Designing a minibinder against very short patch repair endonuclease

The target is very short patch repair endonuclease, a bacterial enzyme that nicks DNA at T:G mismatches.

Target sequence: MVDVLTSEQRRYNMSRIKGGNTKPELLIRRALHAEGFRYRLHQRDLAGRPDIVLPKYHTVIFVHGCFWHGHDCHLVKKVDTRAEFWQSKLSGNVARDRDAMGALQADGWKVAVVWECALRGTTKRPLRTVTRHLTKYITGGKAAVLDIAGTESPGG

Starting minibinder, 83 residues: MPILDSATEMAEWLREKRRELQRLLAESLEAARRFLSEVSYQVLMIGDEFEEDHPDHDEYDDFRETASYELFGIFDDFNEHTQ

Structure prediction before any mutation:
């Protein structure tokens, strides 16, 4: 297993939010490491700069914040003031994500997207469940895209 | 519009906004909704300014991820209240 914590990554971990919460990307990286996967971070100018790259499996993983990536989920559906500007700004991000995924797929990469709402908040899924879906996709998945989002209903 | 020069400053600013949202939710849903939309707008504008002022890709990623993390909590508070 290659040490994936570079000096830049150590600084990132030190900036974590008080209260001990681990940011979504680090949760996924630690879970994959525990399963024995080797991966690279920040390698080469792959389209979209995927958070996690597994070259052995020709698979990339994006861990997306729902706000910045314009996810149509329970978290962000209710914001409507200044909607025109807000939507214009986020639609650009959505288009860039779509273009990057298309470019990666054209090069034969499998692409997994794990949304923040799957990992925290009232719609989160058990991390073991998310990890199991990822590992199955990495090692044997045939779909061009795996999309892991939070549950459809807030856990009440 | 504040000038925020680090992920830490963004986090502190958003935590203050979260406390303000919680106060507004106790008094007026409409005011809370408007406030959430304004904070979201400000986060986008501050992020654009931060990217322009900090060409270091990792520093900008840290800023964005921190903002996303804190803003998620704010949205979650609002959504929980309105269910």
């Amino acid at each position: 297993m290659v040490d994936v914590l570079t000096s830049e990554q150590r600084r990132y971990n030190m900036s974590r939010i008080k209260g001990g919460n681990t940011k979504p990307e680090l949760l996924i990286r630690r879970a994959l490491h525990a399963e024995g996967f080797r991966y690279r971070l920040h390698q080469r100018d792959l389209a979209g700069r995927p958070d996690i790259v597994l070259p052995k499996y020709h698979t990339v993983i994006f861990v997306h914040g729902c706000f910045w990536h314009g996810h149509d989920c329970h978290l962000v559906k209710k914001v409507d003031t200044r909607a025109e500007f807000w939507q214009s700004k986020l639609s650009g991000n959505v288009a860039r994500d779509r273009d990057a995924m298309g470019a990666l797929q054209a090069d034969g990469w499998k692409v997994a997207v794990v949304w923040e709402c799957a990992l925290r908040g009232t719609t989160k899924r058990p991390l073991r469940t998310v990890t199991r879906h990822l590992t199955k996709y990495i090692t044997g998945g045939k779909a061009a895209v795996l999309d892991i989002a939070g549950t459809e209903s807030p856990g009440g | 519009m504040p000038i925020l020069d680090s992920a830490t400053e963004m986090a502190e600013w958003l935590r203050e906004k979260r406390r303000e949202l919680q106060r507004l939710l106790a008094e007026s849903l409409e005011a809370a909704r408007r406030f959430l939309s304004e904070v979201s707008y400000q986060v986008l504008m501050i992020g654009d300014e931060f990217e322009e002022d900090h060409p270091d890709h990792d520093e900008y990623d840290d800023f964005r991820e921190t903002a996303s993390y804190e803003l998620f909590g704010i949205f979650d508070d609002f959504n929980e209240h309105t269910q």

The site centres on target F67, W68, L75 and W86, with basic residues such as K23, R49, K89 and R120 around them. The binder meets this surface mainly through helices 2 and 3. All structures here are computed, and each change's effect on binding is likewise predicted rather than measured. Every trial mutates the binder and is compared with the baseline, the best design up to that point.

1. H57Q + L71M. Both positions lie in helix 3, where H57 hydrogen-bonds to target R49 and L71 rests against target F67. Predicted affinity increases, and the pair enters the baseline. Q57 stays against R49 without the hydrogen bond, M71 keeps the F67 contact, and binder A67 and F78 reach target W68 and V79, respectively. Flexible methionine may let the helix settle closer, although either mutation could be responsible.

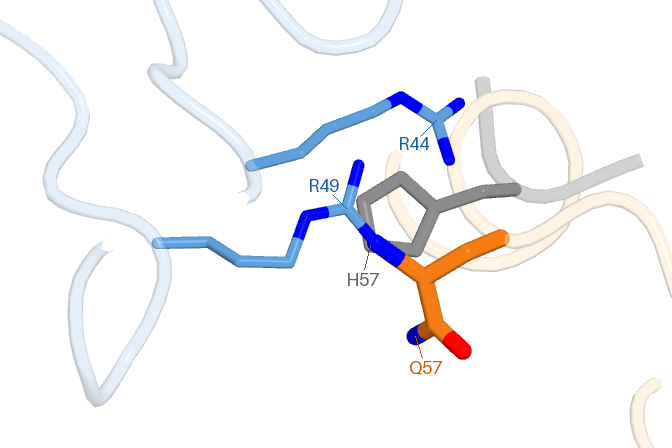
H57Q near target R44 and R49, with the old side chain gray, the new one orange and target residues blue. Dashes in these pictures mark polar contacts in a single prediction; only those that persist from model to model count as bonds in the text.

2. A7Q + T66D. A7 in helix 1 has no lasting target contact, and T66 in helix 3 grazes target R16. The modelled interaction gets weaker, so the baseline stands. Q7 remains free, while D66 forms a salt bridge with target K23. Binder A67 loses target W68, suggesting that a new ion pair need not repay lost packing.

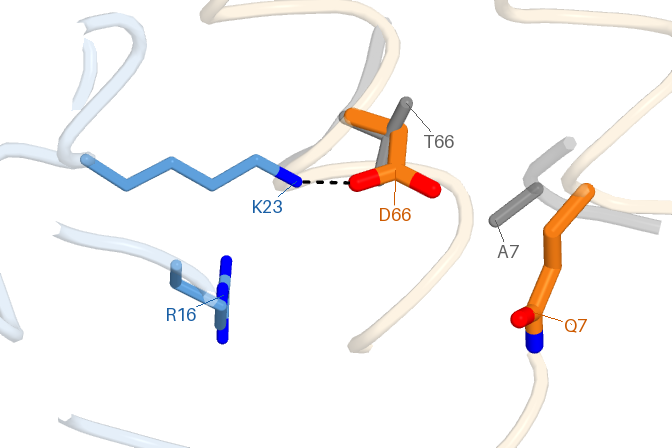
T66D and A7Q, shown with target R16 and K23.

3. R64E + D76W. In helix 3, R64 lies against target W68 and hydrogen-bonds to target H69, while D76 brushes target L75, G121 and T122. Predicted affinity decreases sharply, and both mutations are dropped. The binder can no longer be placed reliably. Arginine suits an aromatic neighbour better than glutamate does, but the bulky tryptophan could also be at fault.

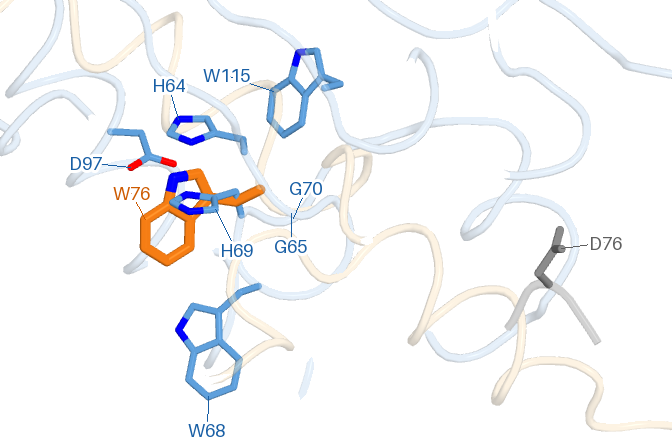
D76W, with the variant laid onto the earlier pose and target residues including W68, H69 and W115.

4. D58S + F72L. On helix 3, D58 forms salt bridges with target R44 and R49, and F72 nestles among target L75, E116, C117, R120 and G121. The pair is predicted to be very harmful and is set aside. No dependable bound arrangement emerges. Losing the charge pairing, underfilling the space around the ring, or both could explain this.

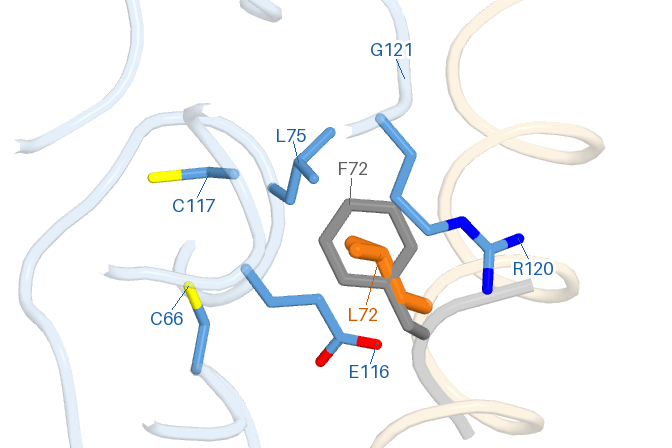
F72L among target C66, L75, E116, C117, R120 and G121.

5. E65D + D76E. E65 in helix 3 sits near the like charges of target E25 and D51, and D76 skims target L75, G121 and T122. The modelled interaction gets stronger, making this the baseline. Both new residues keep the same neighbours, but the binder shifts, pairing its E38 with target R82 and its E51 with target R96. A shorter acid at 65 might ease repulsion, though the local contacts do not explain the gain.

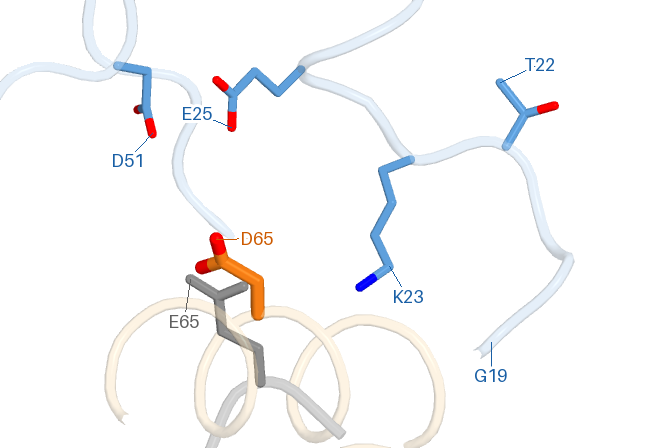
E65D near target K23, E25 and D51.

6. Y60N + R64S. Y60 in helix 3 lightly contacts target W68 and R96, and R64 leans on the same tryptophan. A large decrease in predicted affinity leaves the baseline unchanged. The binder's placement becomes uncertain, plausibly because two small polar side chains cannot cover W68 as the larger ones do.

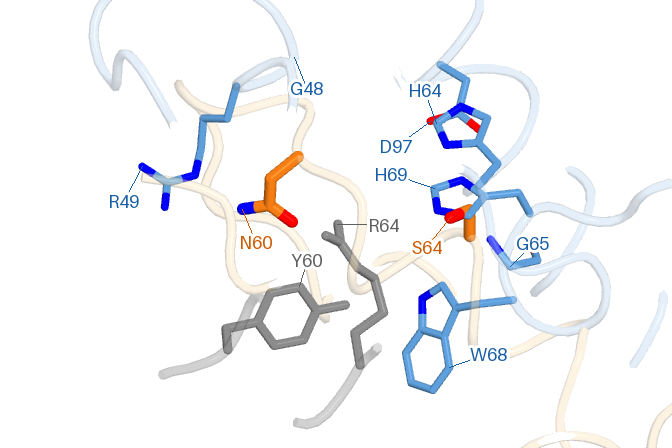
R64S and Y60N laid onto the earlier pose, with target residues including R49, W68 and H69.

7. R64L + N79W. R64 contacts target W68, while N79, in the loop after helix 3, hydrogen-bonds to the backbone of target L75. The modelled interaction gets much weaker, and neither mutation is kept. L64 still meets W68, and W79 spreads over target H74, K78, T122 and P154, but binder A67 loses W68. Leucine may be a poor substitute for a cation beside that ring, or tryptophan may crowd the loop.

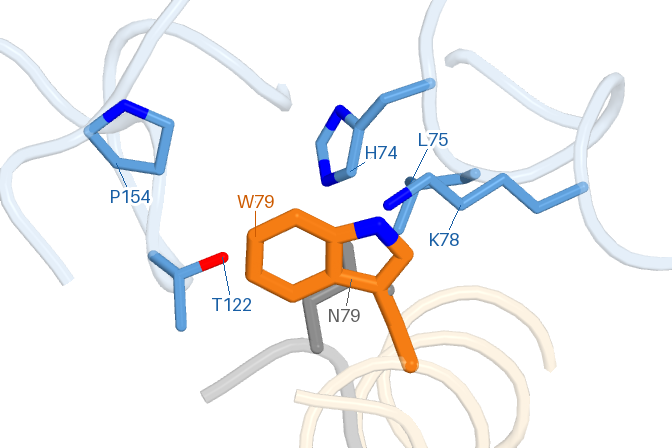
N79W with target H74, L75, K78, T122 and P154.

8. Q57R + E70D. In helix 3, Q57 rests on target R49 and E70 just reaches target N21. Predicted affinity decreases greatly, so the baseline holds. R57 puts a positive charge beside R49, and D70 has no stable partner. The binder shifts, and its S40, V43 and L44 all leave target F67. Charge repulsion may be disturbing the central packing.

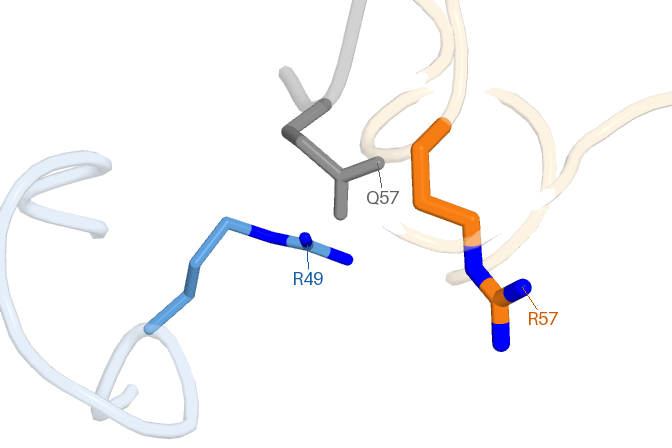
Q57R beside target R49, with the old binder laid onto the new pose.

9. L4F + T8E. Neither L4 in the N-terminal loop nor T8 in helix 1 touches the target consistently. The pair is predicted to be harmless, but offers no clear gain and is not retained. The new side chains also lack steady contacts, which probably explains the tolerance.

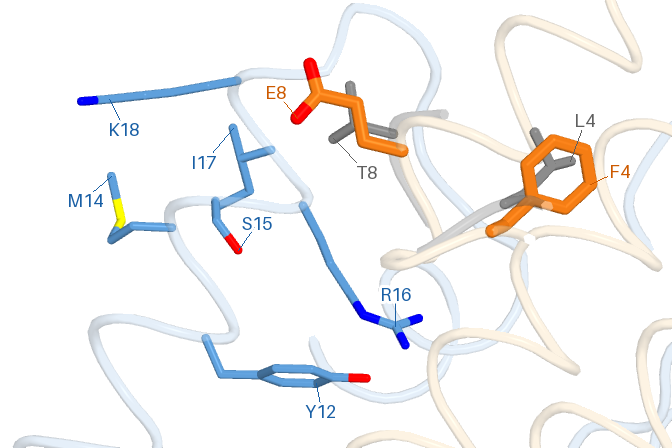
T8E and L4F, shown with target Y12 and M14 through K18.

10. F72R + F75L. F72 sits among target L75, E116, C117, R120 and G121, and F75, a helical turn away, meets target F67, L75 and V76. The modelled interaction gets far weaker, and the variant is discarded. In a shifted pose, R72 pairs with target E116 and hydrogen-bonds to the R120 backbone, but also approaches that arginine's charge. The new leucine misses target V76. These polar bonds apparently cannot replace the fit of two aromatic rings.

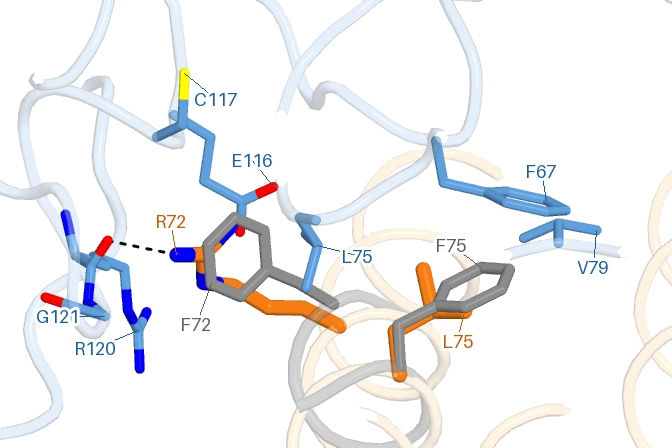
F72R and F75L with target residues including F67, L75, E116 and R120.

11. I3E + N79P. I3 in the N-terminal loop has no regular partner, and N79 hydrogen-bonds to the backbone of target L75. Predicted affinity increases, and both mutations join the baseline. E3 stays free and P79 only grazes target K78. The binder moves, however, so that its R33 hydrogen-bonds to the backbone of target V79 and its F72 reaches target C66. Proline may favorably restrict the loop, although its effect is not separated from that of I3E.

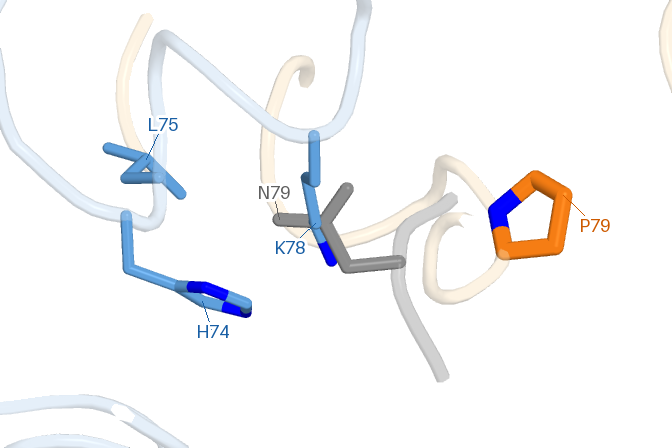
N79P near target H74, L75 and K78.

12. M71F + P79E. M71 lies against target F67, and P79 is at the edge of target K78. This combination is predicted to be strongly harmful and is not adopted. F71 touches target F67 and V79, and E79 hydrogen-bonds to target H74 and T122. Meanwhile, helix 2 loses contacts with target V79, K89 and L90. A rigid ring at 71 or a loosened loop could be unsettling that helix.

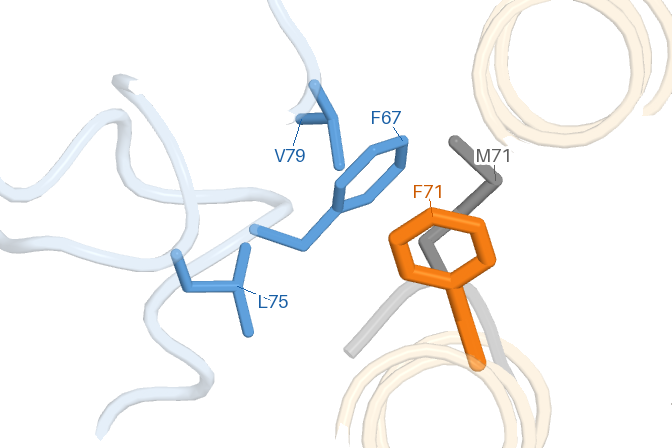
M71F with target F67, L75 and V79.

13. Q22R + E76D. Q22 in helix 1 makes no persistent contact, while E76 touches target L75 and has a backbone hydrogen bond with target K78. Predicted affinity is essentially unchanged, and the baseline stays. R22 remains unengaged, and D76 keeps the hydrogen bond and adds a salt bridge to K78. That bridge may simply offset the lost L75 contact.

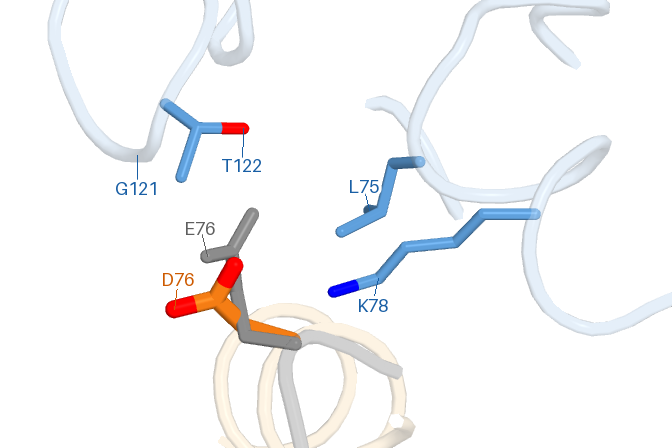
E76D near target L75, K78, G121 and T122.

14. G47Y + D58I. G47 in helix 2 brushes target W68, and D58 pairs with target R44. Predicted affinity decreases steeply, so neither is carried forward. Y47 lies against W68, I58 has no lasting partner, and helix 2 loses contacts with target F67, K89 and L90. Tyrosine may wedge the surfaces apart, and the missing salt bridge may also matter.

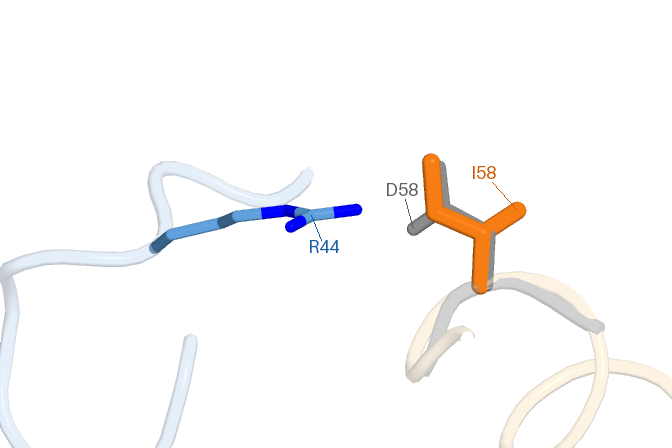
D58I and target R44, with the old binder laid onto the new pose.

15. R64D + Y69R. R64 covers target W68 despite the nearby charge of target R49. Y69, also in helix 3, contacts target P24 and R120, with a backbone hydrogen bond to the latter. The modelled interaction becomes much weaker, and the baseline remains. No trustworthy complex is obtained. Aspartate probably leaves W68 uncovered, and R69 may repel R120.

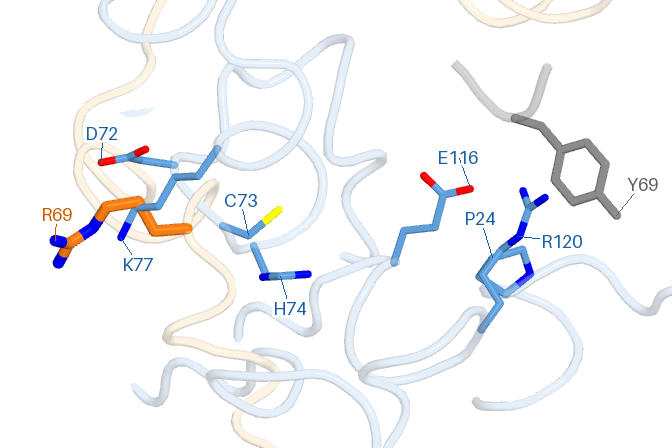
Y69R laid onto the earlier pose, with target residues including P24, E116 and R120.

16. F72Q + G73E. F72 fits among target C66, L75, E116, C117 and R120, and neighbouring G73 skims R120. The pair is predicted to be highly harmful and is left out. Q72 retains only target L75 and E116, while E73 forms salt bridges with target R16 and R120. Again, added ion pairs seem unable to compensate for a lost ring.

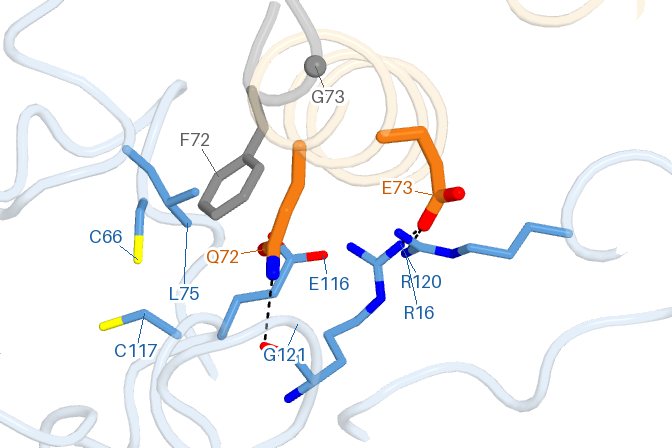
F72Q and G73E with target residues including R16, L75, E116 and R120.

The best design overall comes from trial 11 and carries I3E + H57Q + E65D + L71M + D76E + N79P. Its predicted binding is far stronger than that of the start, and its interface is modelled with confidence.

Final sequence: MPELDSATEMAEWLREKRRELQRLLAESLEAARRFLSEVSYQVLMIGDEFEEDHPDQDEYDDFRDTASYEMFGIFEDFPEHTQ

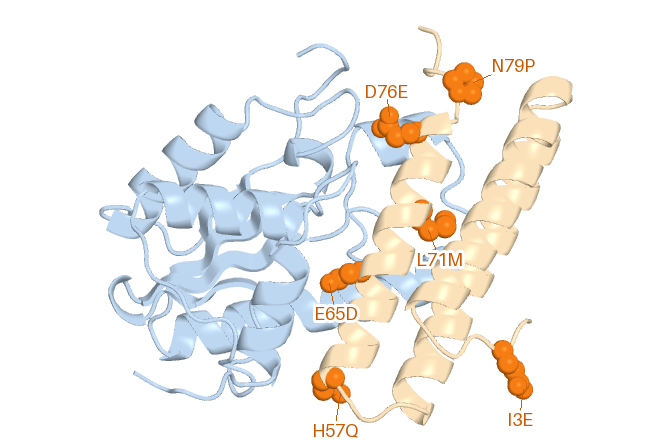
The final complex, with the target pale blue, the binder pale orange and side chains that differ from the start as orange spheres.

The predictions favor a hydrophobic centre, with binder L44, M71 and F75 around target F67, F72 between target L75 and R120, and Y69 against target P24. They also favor arginine at binder position 64, over target W68. Every variant replacing R64 or F72 fares far worse, although each carries a second mutation.

At the rim, the favored design matches acids to target bases: D48 to K89, D58 to R44, D61 to R49 and D62 to K23. It has neutral glutamine at 57, a short acid at 65 and proline at 79, while either acid serves at 76. With the caution that paired mutations share responsibility, the predictions argue against an added positive charge at 57, large aromatics at 47, 71 or 79, and trading central packing for extra salt bridges.